The target is a glycosyltransferase from Gammaproteobacteria, possibly a single domain of the full protein. Its site is mostly helical, with hydrophobic side chains set among polar and positively charged ones.

Target sequence: MSKVSIYIPTHNRIDLLKRAIKSVFSQTYKNWELLIVNDASEDGTREYLDNLTKIDSRVKVFHNEYSLGACSSRNIAIKNATGYYITGLDDDDYFTENRIESLLSDYDSKYSFISHCHKIDNGKRVKKCLSYEGDFCLKDILNKNFVGNQVFTETDKIRSVNGFDESLPAWQDYDLWVRLTIKYGIFKKIKKYTYIMDIAHEKDRITNSAKPAKGSQIFIDKYEMYSSDRLQKNKIIKKIIDKEKISFTQILKVIDKDNFVGIIKYVSR

Starting nanobody (VHH): QVQLVESGGGLVQVGGSLRLSCVVSGSIKIILLMGWYRQAPGKRREMVADILSFGNTDYAGSVKGRFTISRDNAKKTSYLQMNNVKPEDTGVYYCRLASLSNYWGQGTQVTVSS

Co-folded model of the target and the binder:
């Protein structure tokens, strides 16, 4: 019934891109458009995508003349989307066959957006990862990214907050989710596992771990959240990483099911 | 207690200009969004313009190119510059502030006369 826009930014990942695209063609819900932004790939992606547009009119392709990055590429897709609804897909990930149908069934316009949980594909197994679910407000998301990598919402809502902030070195998704929540209120995280995140190739992303700390500080500065629990937790976590003395009470303030093993390892040292 | 105080409303001729101001009074450290909404008689309240703390702006299609929203963080004030006003711009204009909570002003009347 209503059209869903699906966007994929891609750069030099033709084989993984093909898997991502195949997962879109396999959707049970058929009324979609696929916007693929080729960020100046040199691996045959341009020719592959140009041929794909000849096969299926639901596919729209945009080629950057030089690499603009993933956020700029996503914003090109968001600008050109014609669906009432929109969601993203990274070129190294893929959907289950029922993802779009399930998201449509779960969506309610009272939410700023919804998100499903994901599975991890490590090359050997595909297993469930995240267990958060429920309704969340601005206070919640300012303290922790309960959303993850992708949302499903109305195209006009993402456009009304100007899409991704291209100036951010990291946490671009989280920043957008916060801005949507500021403007439109509560969102829902739903315990359905319709997105497959591929980490089998993430050994090449060891350098990416340094950027999250820098992006975290820029995110905090951007939102001026000095009174939030997240800022206090981040300060305690930084002390743990820097091996400064911390109290048992401070450890209790930051411990959760995502960091329990890491904190126990630190404390037992 | 946080309160929003609108000013600058009134009577303006078609094609004229008017500047609305919204001043935040009370103790608030974090202002994430400031916005202006309007309500004509018998109609629903509609967004006119808003601005995020980082300067990102959004406008209703009916006012784009004619109205400009801005904010002064030091004065905790938002402004709505209304240029080339039309009869359909008549209504009560409400200031909105989003922090951890949403706050609304009491509204200021704008009347566009020919």
């Amino acid at each position: 019934m209503s059209k869903v826009s699906i966007y994929i930014p891609t750069h030099n990942r033709i084989d993984l891109l093909k898997r991502a695209i195949k997962s879109v063609f396999s959707q049970t819900y058929k009324n979609w458009e696929l916007l693929i932004v080729n960020d100046a790939s040199e691996d045959g992606t341009r020719e592959y995508l140009d041929n794909l547009t000849k096969i299926d009119s639901r596919v729209k392709v945009f080629h950057n003349e030089y690499s603009l990055g993933a956020c700029s590429s996503r914003n090109i897709a968001i600008k050109n989307a014609t669906g009432y609804y929109i969601t993203g897909l990274d070129d190294d990930d893929y959907f289950t066959e029922n993802r779009i149908e399930s998201l449509l069934s779960d969506y309610d316009s009272k939410y700023s957006f919804i998100s499903h949980c994901h599975k991890i594909d490590n090359g050997k197994r595909v297993k469930k990862c995240l267990s958060y679910e429920g309704d969340f407000c601005l206070k919640d998301i300012l303290n922790k990214n309960f959303v993850g990598n992708q949302v499903f919402t109305e195209t006009d809502k993402i456009r009304s907050v100007n899409g991704f902030d291209e100036s951010l070195p990291a946490w671009q998704d989280y920043d957008l989710w916060v801005r949507l929540t500021i403007k439109y209120g509560i969102f829902k995280k739903i315990k359905k596992y319709t997105y497959i995140m591929d980490i089998a190739h993430e050994k090449d992303r060891i350098t990416n771990s340094a950027k999250p700390a820098k992006g975290s500080q820029i995110f905090i500065d951007k939102y001026e959240m000095y009174s939030s629990d997240r800022l206090q937790k981040n300060k305690i976590i930084k002390k743990i990483i820097d091996k400064e003395k911390i109290s048992f009470t401070q450890i209790l303030k930051v411990i959760d099911k995502d960091n329990f093993v890491g904190i126990i390892k630190y404390v037992s040292r | 207690q946080v309160q929003l105080v609108e000013s600058g409303g009134g009577l303006v001729q078609v094609g004229g200009s008017l500047r609305l101001s919204c001043v935040v009074s009370g103790s608030i450290k974090i202002i994430l969004l400031m916005g202006w909404y309007r309500q004509a008689p018998g109609k629903r309240r509609e967004m006119v313009a808003d601005i995020l703390s980082f300067g990102n702006t959004d406008y209703a299609g009916s006012v784009k190119g004619r109205f400009t929203i801005s904010r002064d963080n030091a004065k905790k004030t938002s402004y709505l510059q209304m240029n080339n006003v039309k009869p359909e711009d008549t209504g009560v204009y409400y200031c909105r502030l989003a922090s951890l909570s949403n706050y609304w002003g009491q509204g200021t009347q704008v009347t566009v006369s020919s």

All structures and outcomes here are a model's predictions, not laboratory measurements. Numbering is sequential along each chain rather than by an antibody scheme, and residues numbered above 114 always belong to the target. Each round alters the reference, the best design so far.

## Round 1

Problem: What does L33V do in the binder's CDR1?

Solution: Computed binding drops sharply. Leu33 rests against the target's Ile182 and Lys183, but the valine variant has no reliable pose. The shorter side chain may fail to reach them. Leu33 stays.

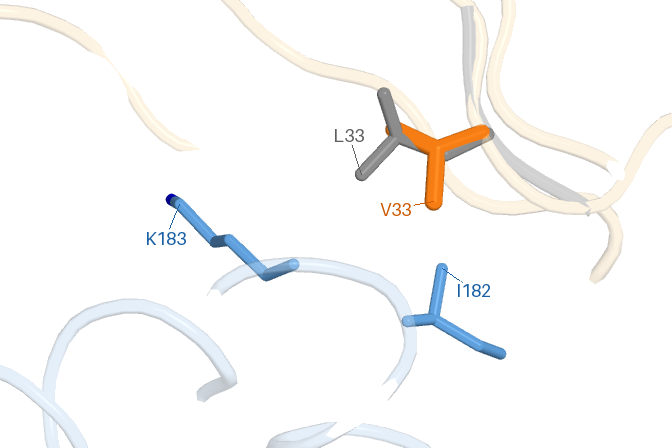
L33V overlaid on the reference pose near Ile182 and Lys183, with the old side chain gray, the new one orange and target residues blue. The close-ups each come from a single predicted structure, whose polar contacts are dashed; a bond that most other predictions lack is treated as absent in the text.

## Round 2

Problem: How does L33M/F54N, spanning CDR1 and CDR2, compare?

Solution: It is predicted to bind far worse, and the model cannot place it confidently. Methionine lacks leucine's branched shape, while asparagine removes the ring lying against the target's Lys222 and Tyr223. Either could be responsible, and neither is kept.

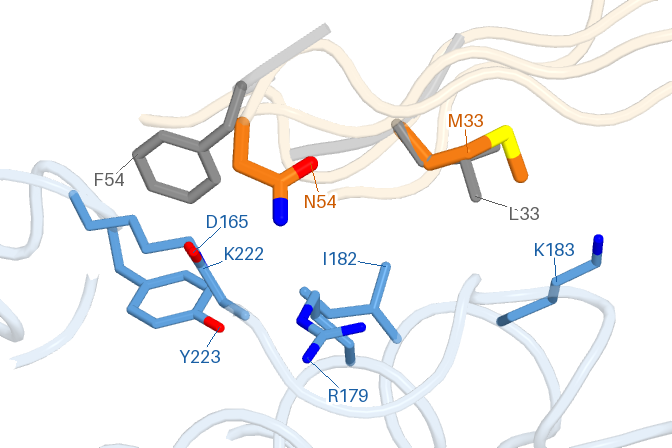
L33M/F54N overlaid on the reference pose near Ile182, Lys183, Lys222 and Tyr223.

## Round 3

Problem: What follows from D58N in CDR2?

Solution: The predicted effect is strongly negative. Asp58 touches the target's Ser160 and forms a salt bridge with Lys183. Asparagine is similar in size but neutral, and no dependable pose emerges, suggesting that the charge matters. Asp58 remains.

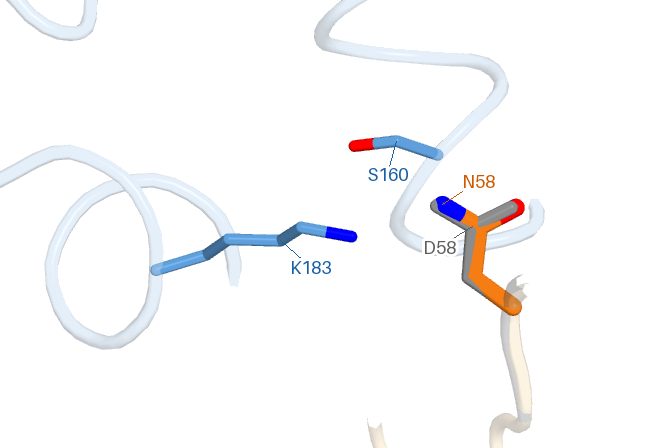
D58N overlaid on the reference pose near Ser160 and Lys183.

## Round 4

Problem: How does A98V in CDR3 fare?

Solution: Computed binding goes up substantially. Ala98 only grazes the target's Ile182, whereas valine packs against it. The added methyl groups probably fill a gap beside this hydrophobic residue. This variant becomes the reference.

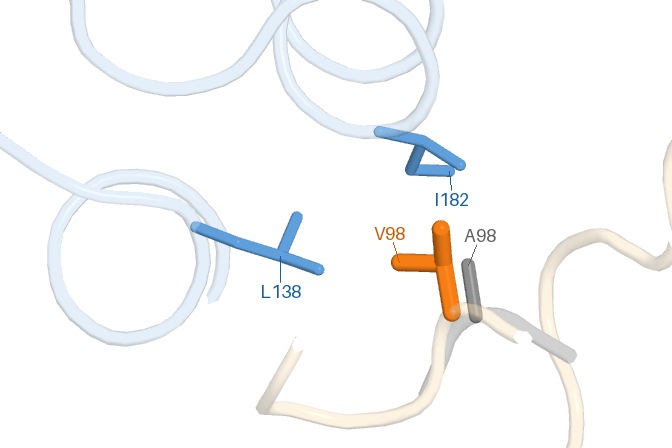
A98V beside the target's Leu138 and Ile182.

## Round 5

Problem: What happens with I30V/T57D, in CDR1 and CDR2?

Solution: The modelled interaction gets stronger. In the reference, Ile30 lies against the target's Glu224 and Tyr226; the smaller valine meets Met225 and Tyr226, plausibly a better hydrophobic match. Thr57 brushes Asn162, while Asp57 has no consistent partner. The gain cannot be assigned to either change alone, and both carry forward.

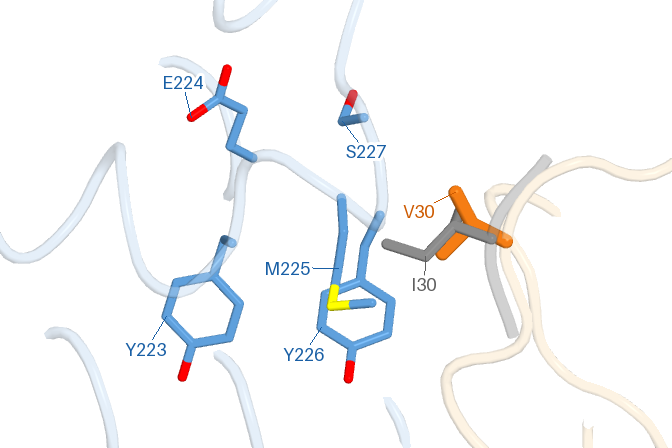
I30V beside the target's Glu224, Met225 and Tyr226.

## Round 6

Problem: What is the effect of D58E?

Solution: Computed binding falls steeply. Glutamate still touches the target's Ser160 and adds a hydrogen bond to Asn162, but the Lys183 salt bridge disappears. The binder's Leu100 also loses contact with Lys139. The longer side chain apparently misplaces the charge, so aspartate stays.

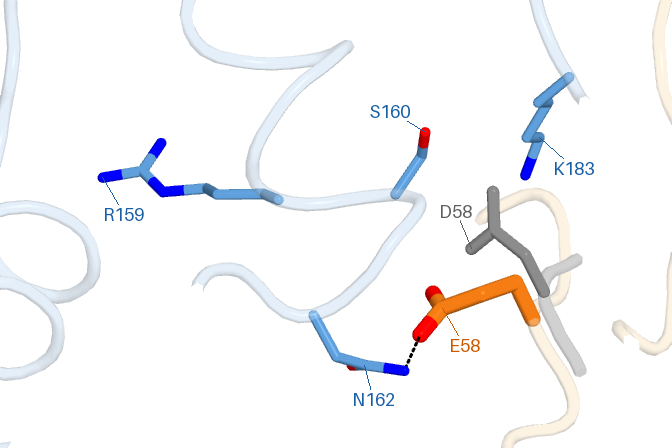
D58E near the target's Ser160, Asn162 and Lys183.

## Round 7

Problem: How does V30R compare with the reference?

Solution: Predicted binding is essentially unchanged. Arginine gives up valine's packing against the target's Met225 and Tyr226. Instead it lies along Glu224, forms a salt bridge with it and hydrogen-bonds to the Lys222 backbone. These gains seem merely to offset the loss, and Val30 remains.

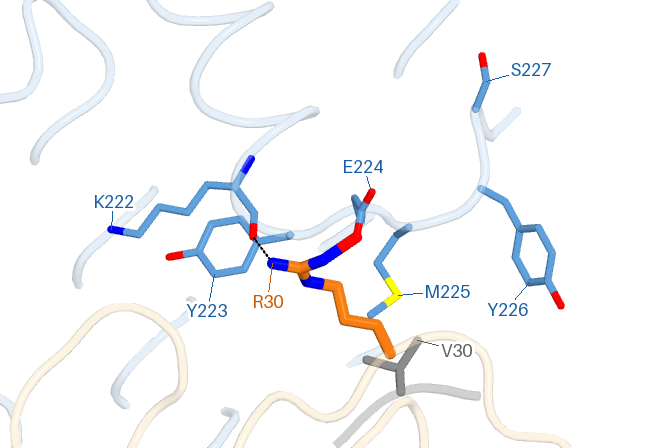
V30R near the target's Lys222, Glu224, Met225 and Tyr226.

## Round 8

Problem: What does F54Y do in CDR2?

Solution: The predicted effect is positive. Phe54 contacts the target's Lys222 and Tyr226, while tyrosine keeps only Lys222, so the contacts do not explain the gain. A ring with a hydroxyl may suit the partly polar surroundings of a lysine. Tyr54 joins the reference.

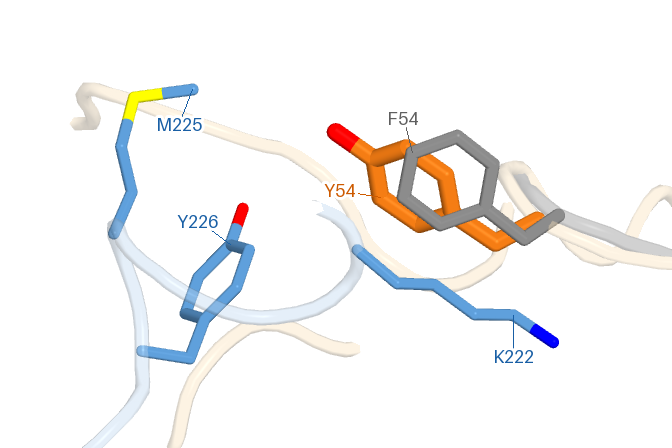
F54Y beside the target's Lys222, Met225 and Tyr226.

## Round 9

Problem: How does D58N fare in the current reference?

Solution: The modelled interaction is much weaker. Asn58 hydrogen-bonds to the target's Ser160 backbone but has no salt bridge to Lys183. The binder's Asn56 loses its own bond to that backbone and its contact with Val161, although Lys29 now reaches Met225. Together with rounds 3 and 6, this suggests that position 58 needs both aspartate's charge and its length. Asp58 is retained.

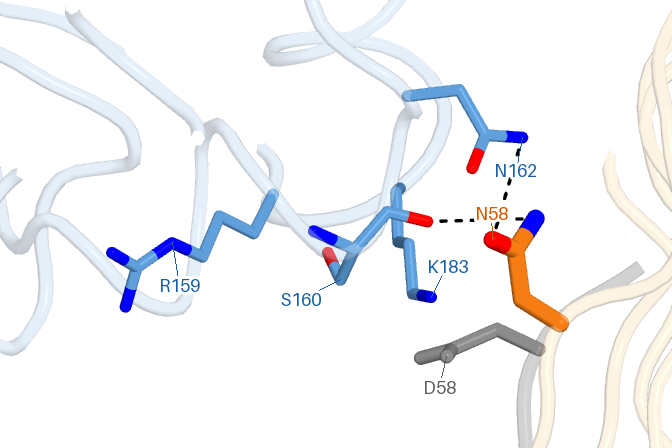
D58N near the target's Ser160, Asn162 and Lys183.

## Round 10

Problem: What comes of L32I/L52Y, in CDR1 and CDR2?

Solution: This variant is predicted to bind much worse, with no trustworthy pose. The binder's leucines flank the target's Ile182, with Leu32 also touching Tyr226 and Leu52 touching Val161. Shifted branching or a bulky ring could spoil that fit, but the round cannot separate them. Both leucines stay.

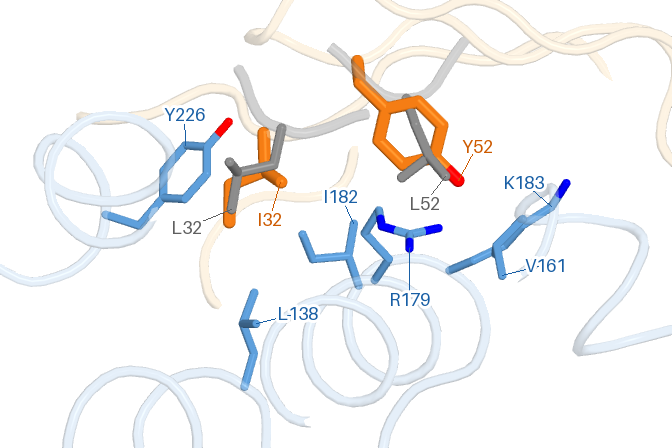
L32I/L52Y near the target's Val161, Ile182 and Tyr226.

## Round 11

Problem: What does L52F do on its own?

Solution: Computed binding goes down. Phenylalanine keeps leucine's contacts with the target's Val161 and Ile182, and both it and the binder's Tyr54 now reach Arg179. However, the binder's Asn56 loses its hold on Ser160, Val161 and Asn162. The larger ring may displace the loop, and the change is dropped.

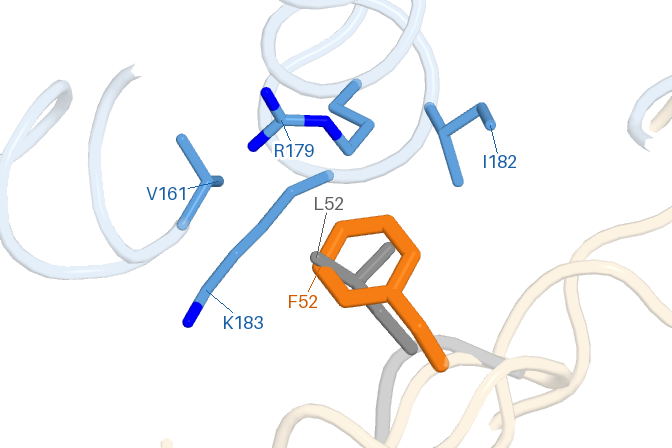
L52F beside the target's Val161, Arg179 and Ile182.

## Round 12

Problem: How does R96F, at the base of CDR3, fare?

Solution: The effect on predicted binding is large and negative. Arg96 hydrogen-bonds to the backbone of the target's Lys183. A phenylalanine side chain cannot form that bond, and here it finds no lasting contact, which probably explains the decline. Arg96 is kept.

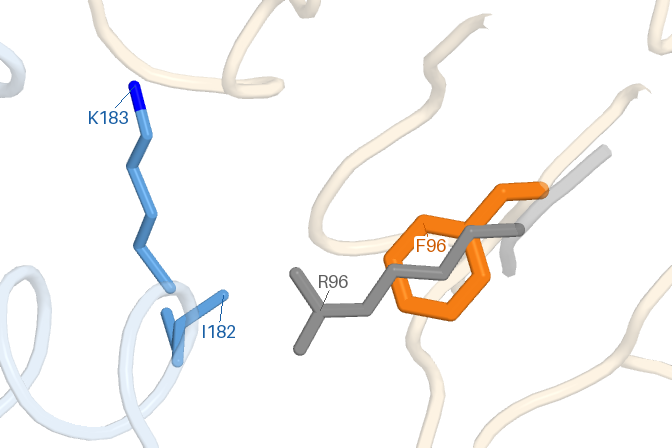
R96F near the target's Ile182 and Lys183.

## Round 13

Problem: What is the result of L52P?

Solution: The modelled interaction weakens. Proline loses the target's Val161 and Ile182, and other binder residues shift: Val30 trades Met225 for Glu224, Leu32 trades Tyr226 for Tyr223, Leu33 leaves Lys183, and Tyr54 meets Arg179. Since larger rings also fare poorly here, leucine's size and shape seem to suit the space. Leu52 remains.

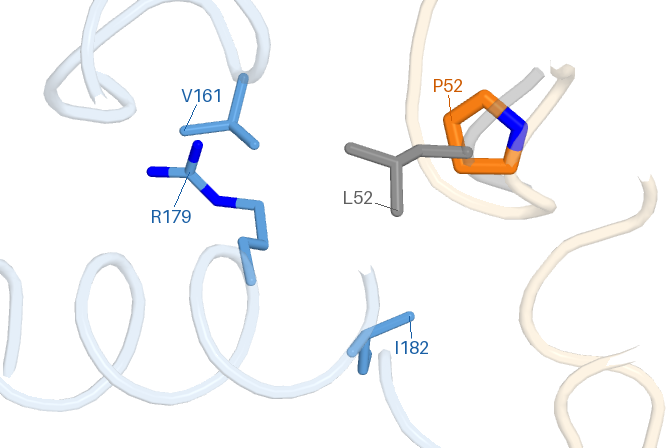
L52P near the target's Val161, Arg179 and Ile182.

## Round 14

Problem: How does V30R/D57T compare?

Solution: It is predicted to bind worse. Arg30 keeps valine's contacts with the target's Met225 and Tyr226 and adds a backbone hydrogen bond to Tyr226. Neither residue at position 57 engages the target steadily, while the binder's Leu52 loses Ile182. The even result for V30R in round 7 hints that Asp57 helps indirectly, but that round predates Tyr54, so the cause is uncertain. Neither change is adopted.

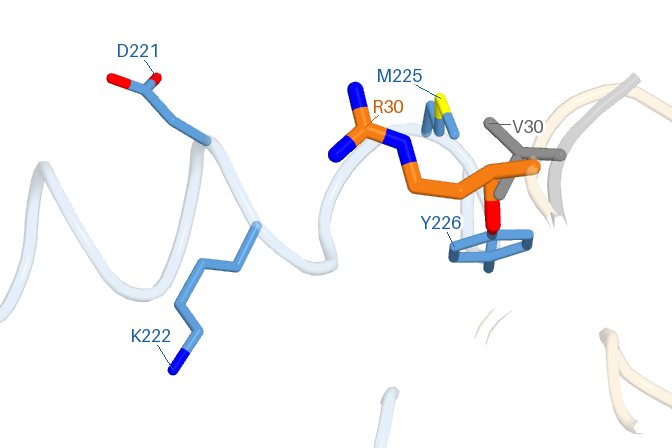
V30R near the target's Lys222, Met225 and Tyr226.

## What the target favors

The best design is the round 8 variant, which carries I30V/F54Y/T57D/A98V. It has a confidently modelled interface and is predicted to bind far better than the start.

Final sequence: QVQLVESGGGLVQVGGSLRLSCVVSGSIKVILLMGWYRQAPGKRREMVADILSYGNDDYAGSVKGRFTISRDNAKKTSYLQMNNVKPEDTGVYYCRLVSLSNYWGQGTQVTVSS

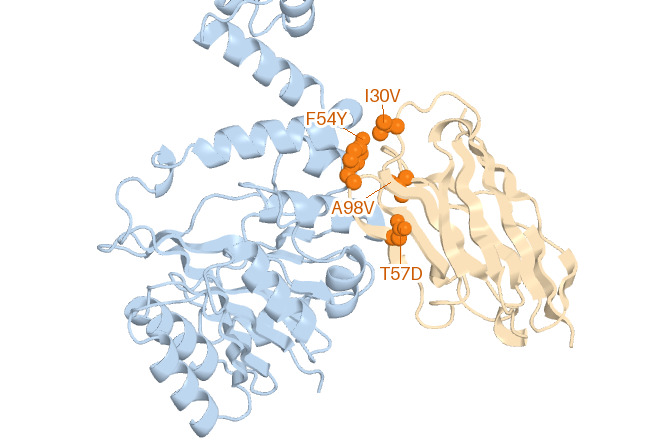
The final complex, with the target pale blue, the binder pale orange and side chains that differ from the start as orange spheres.

The predictions favor a close-fitting aliphatic cluster around the target's Ile182, supplied by the binder's Leu32, Leu33, Leu52 and Val98. Valine in place of alanine at position 98 gives the largest computed gain. Nearby, the binder's Val30, Leu32 and Leu100 cover the target's Tyr226, with Val30 also meeting Met225. Against the target's Lys222, tyrosine is preferred to phenylalanine at position 54.

The target's Lys183 appears to be the polar anchor. It forms salt bridges with the binder's Asp50 and Asp58, and its backbone accepts a hydrogen bond from Arg96. The binder's Asn56 adds a hydrogen bond to the Ser160 backbone. Asp50, Asn56 and Leu100 are never varied, so their roles rest on modelled contacts alone.

The predictions argue against shortening Leu33, placing an aromatic ring or proline at position 52, neutralizing or lengthening Asp58, and replacing Arg96 with phenylalanine. They favor filling hydrophobic gaps while preserving these anchors, since new contacts elsewhere often come at the expense of existing ones.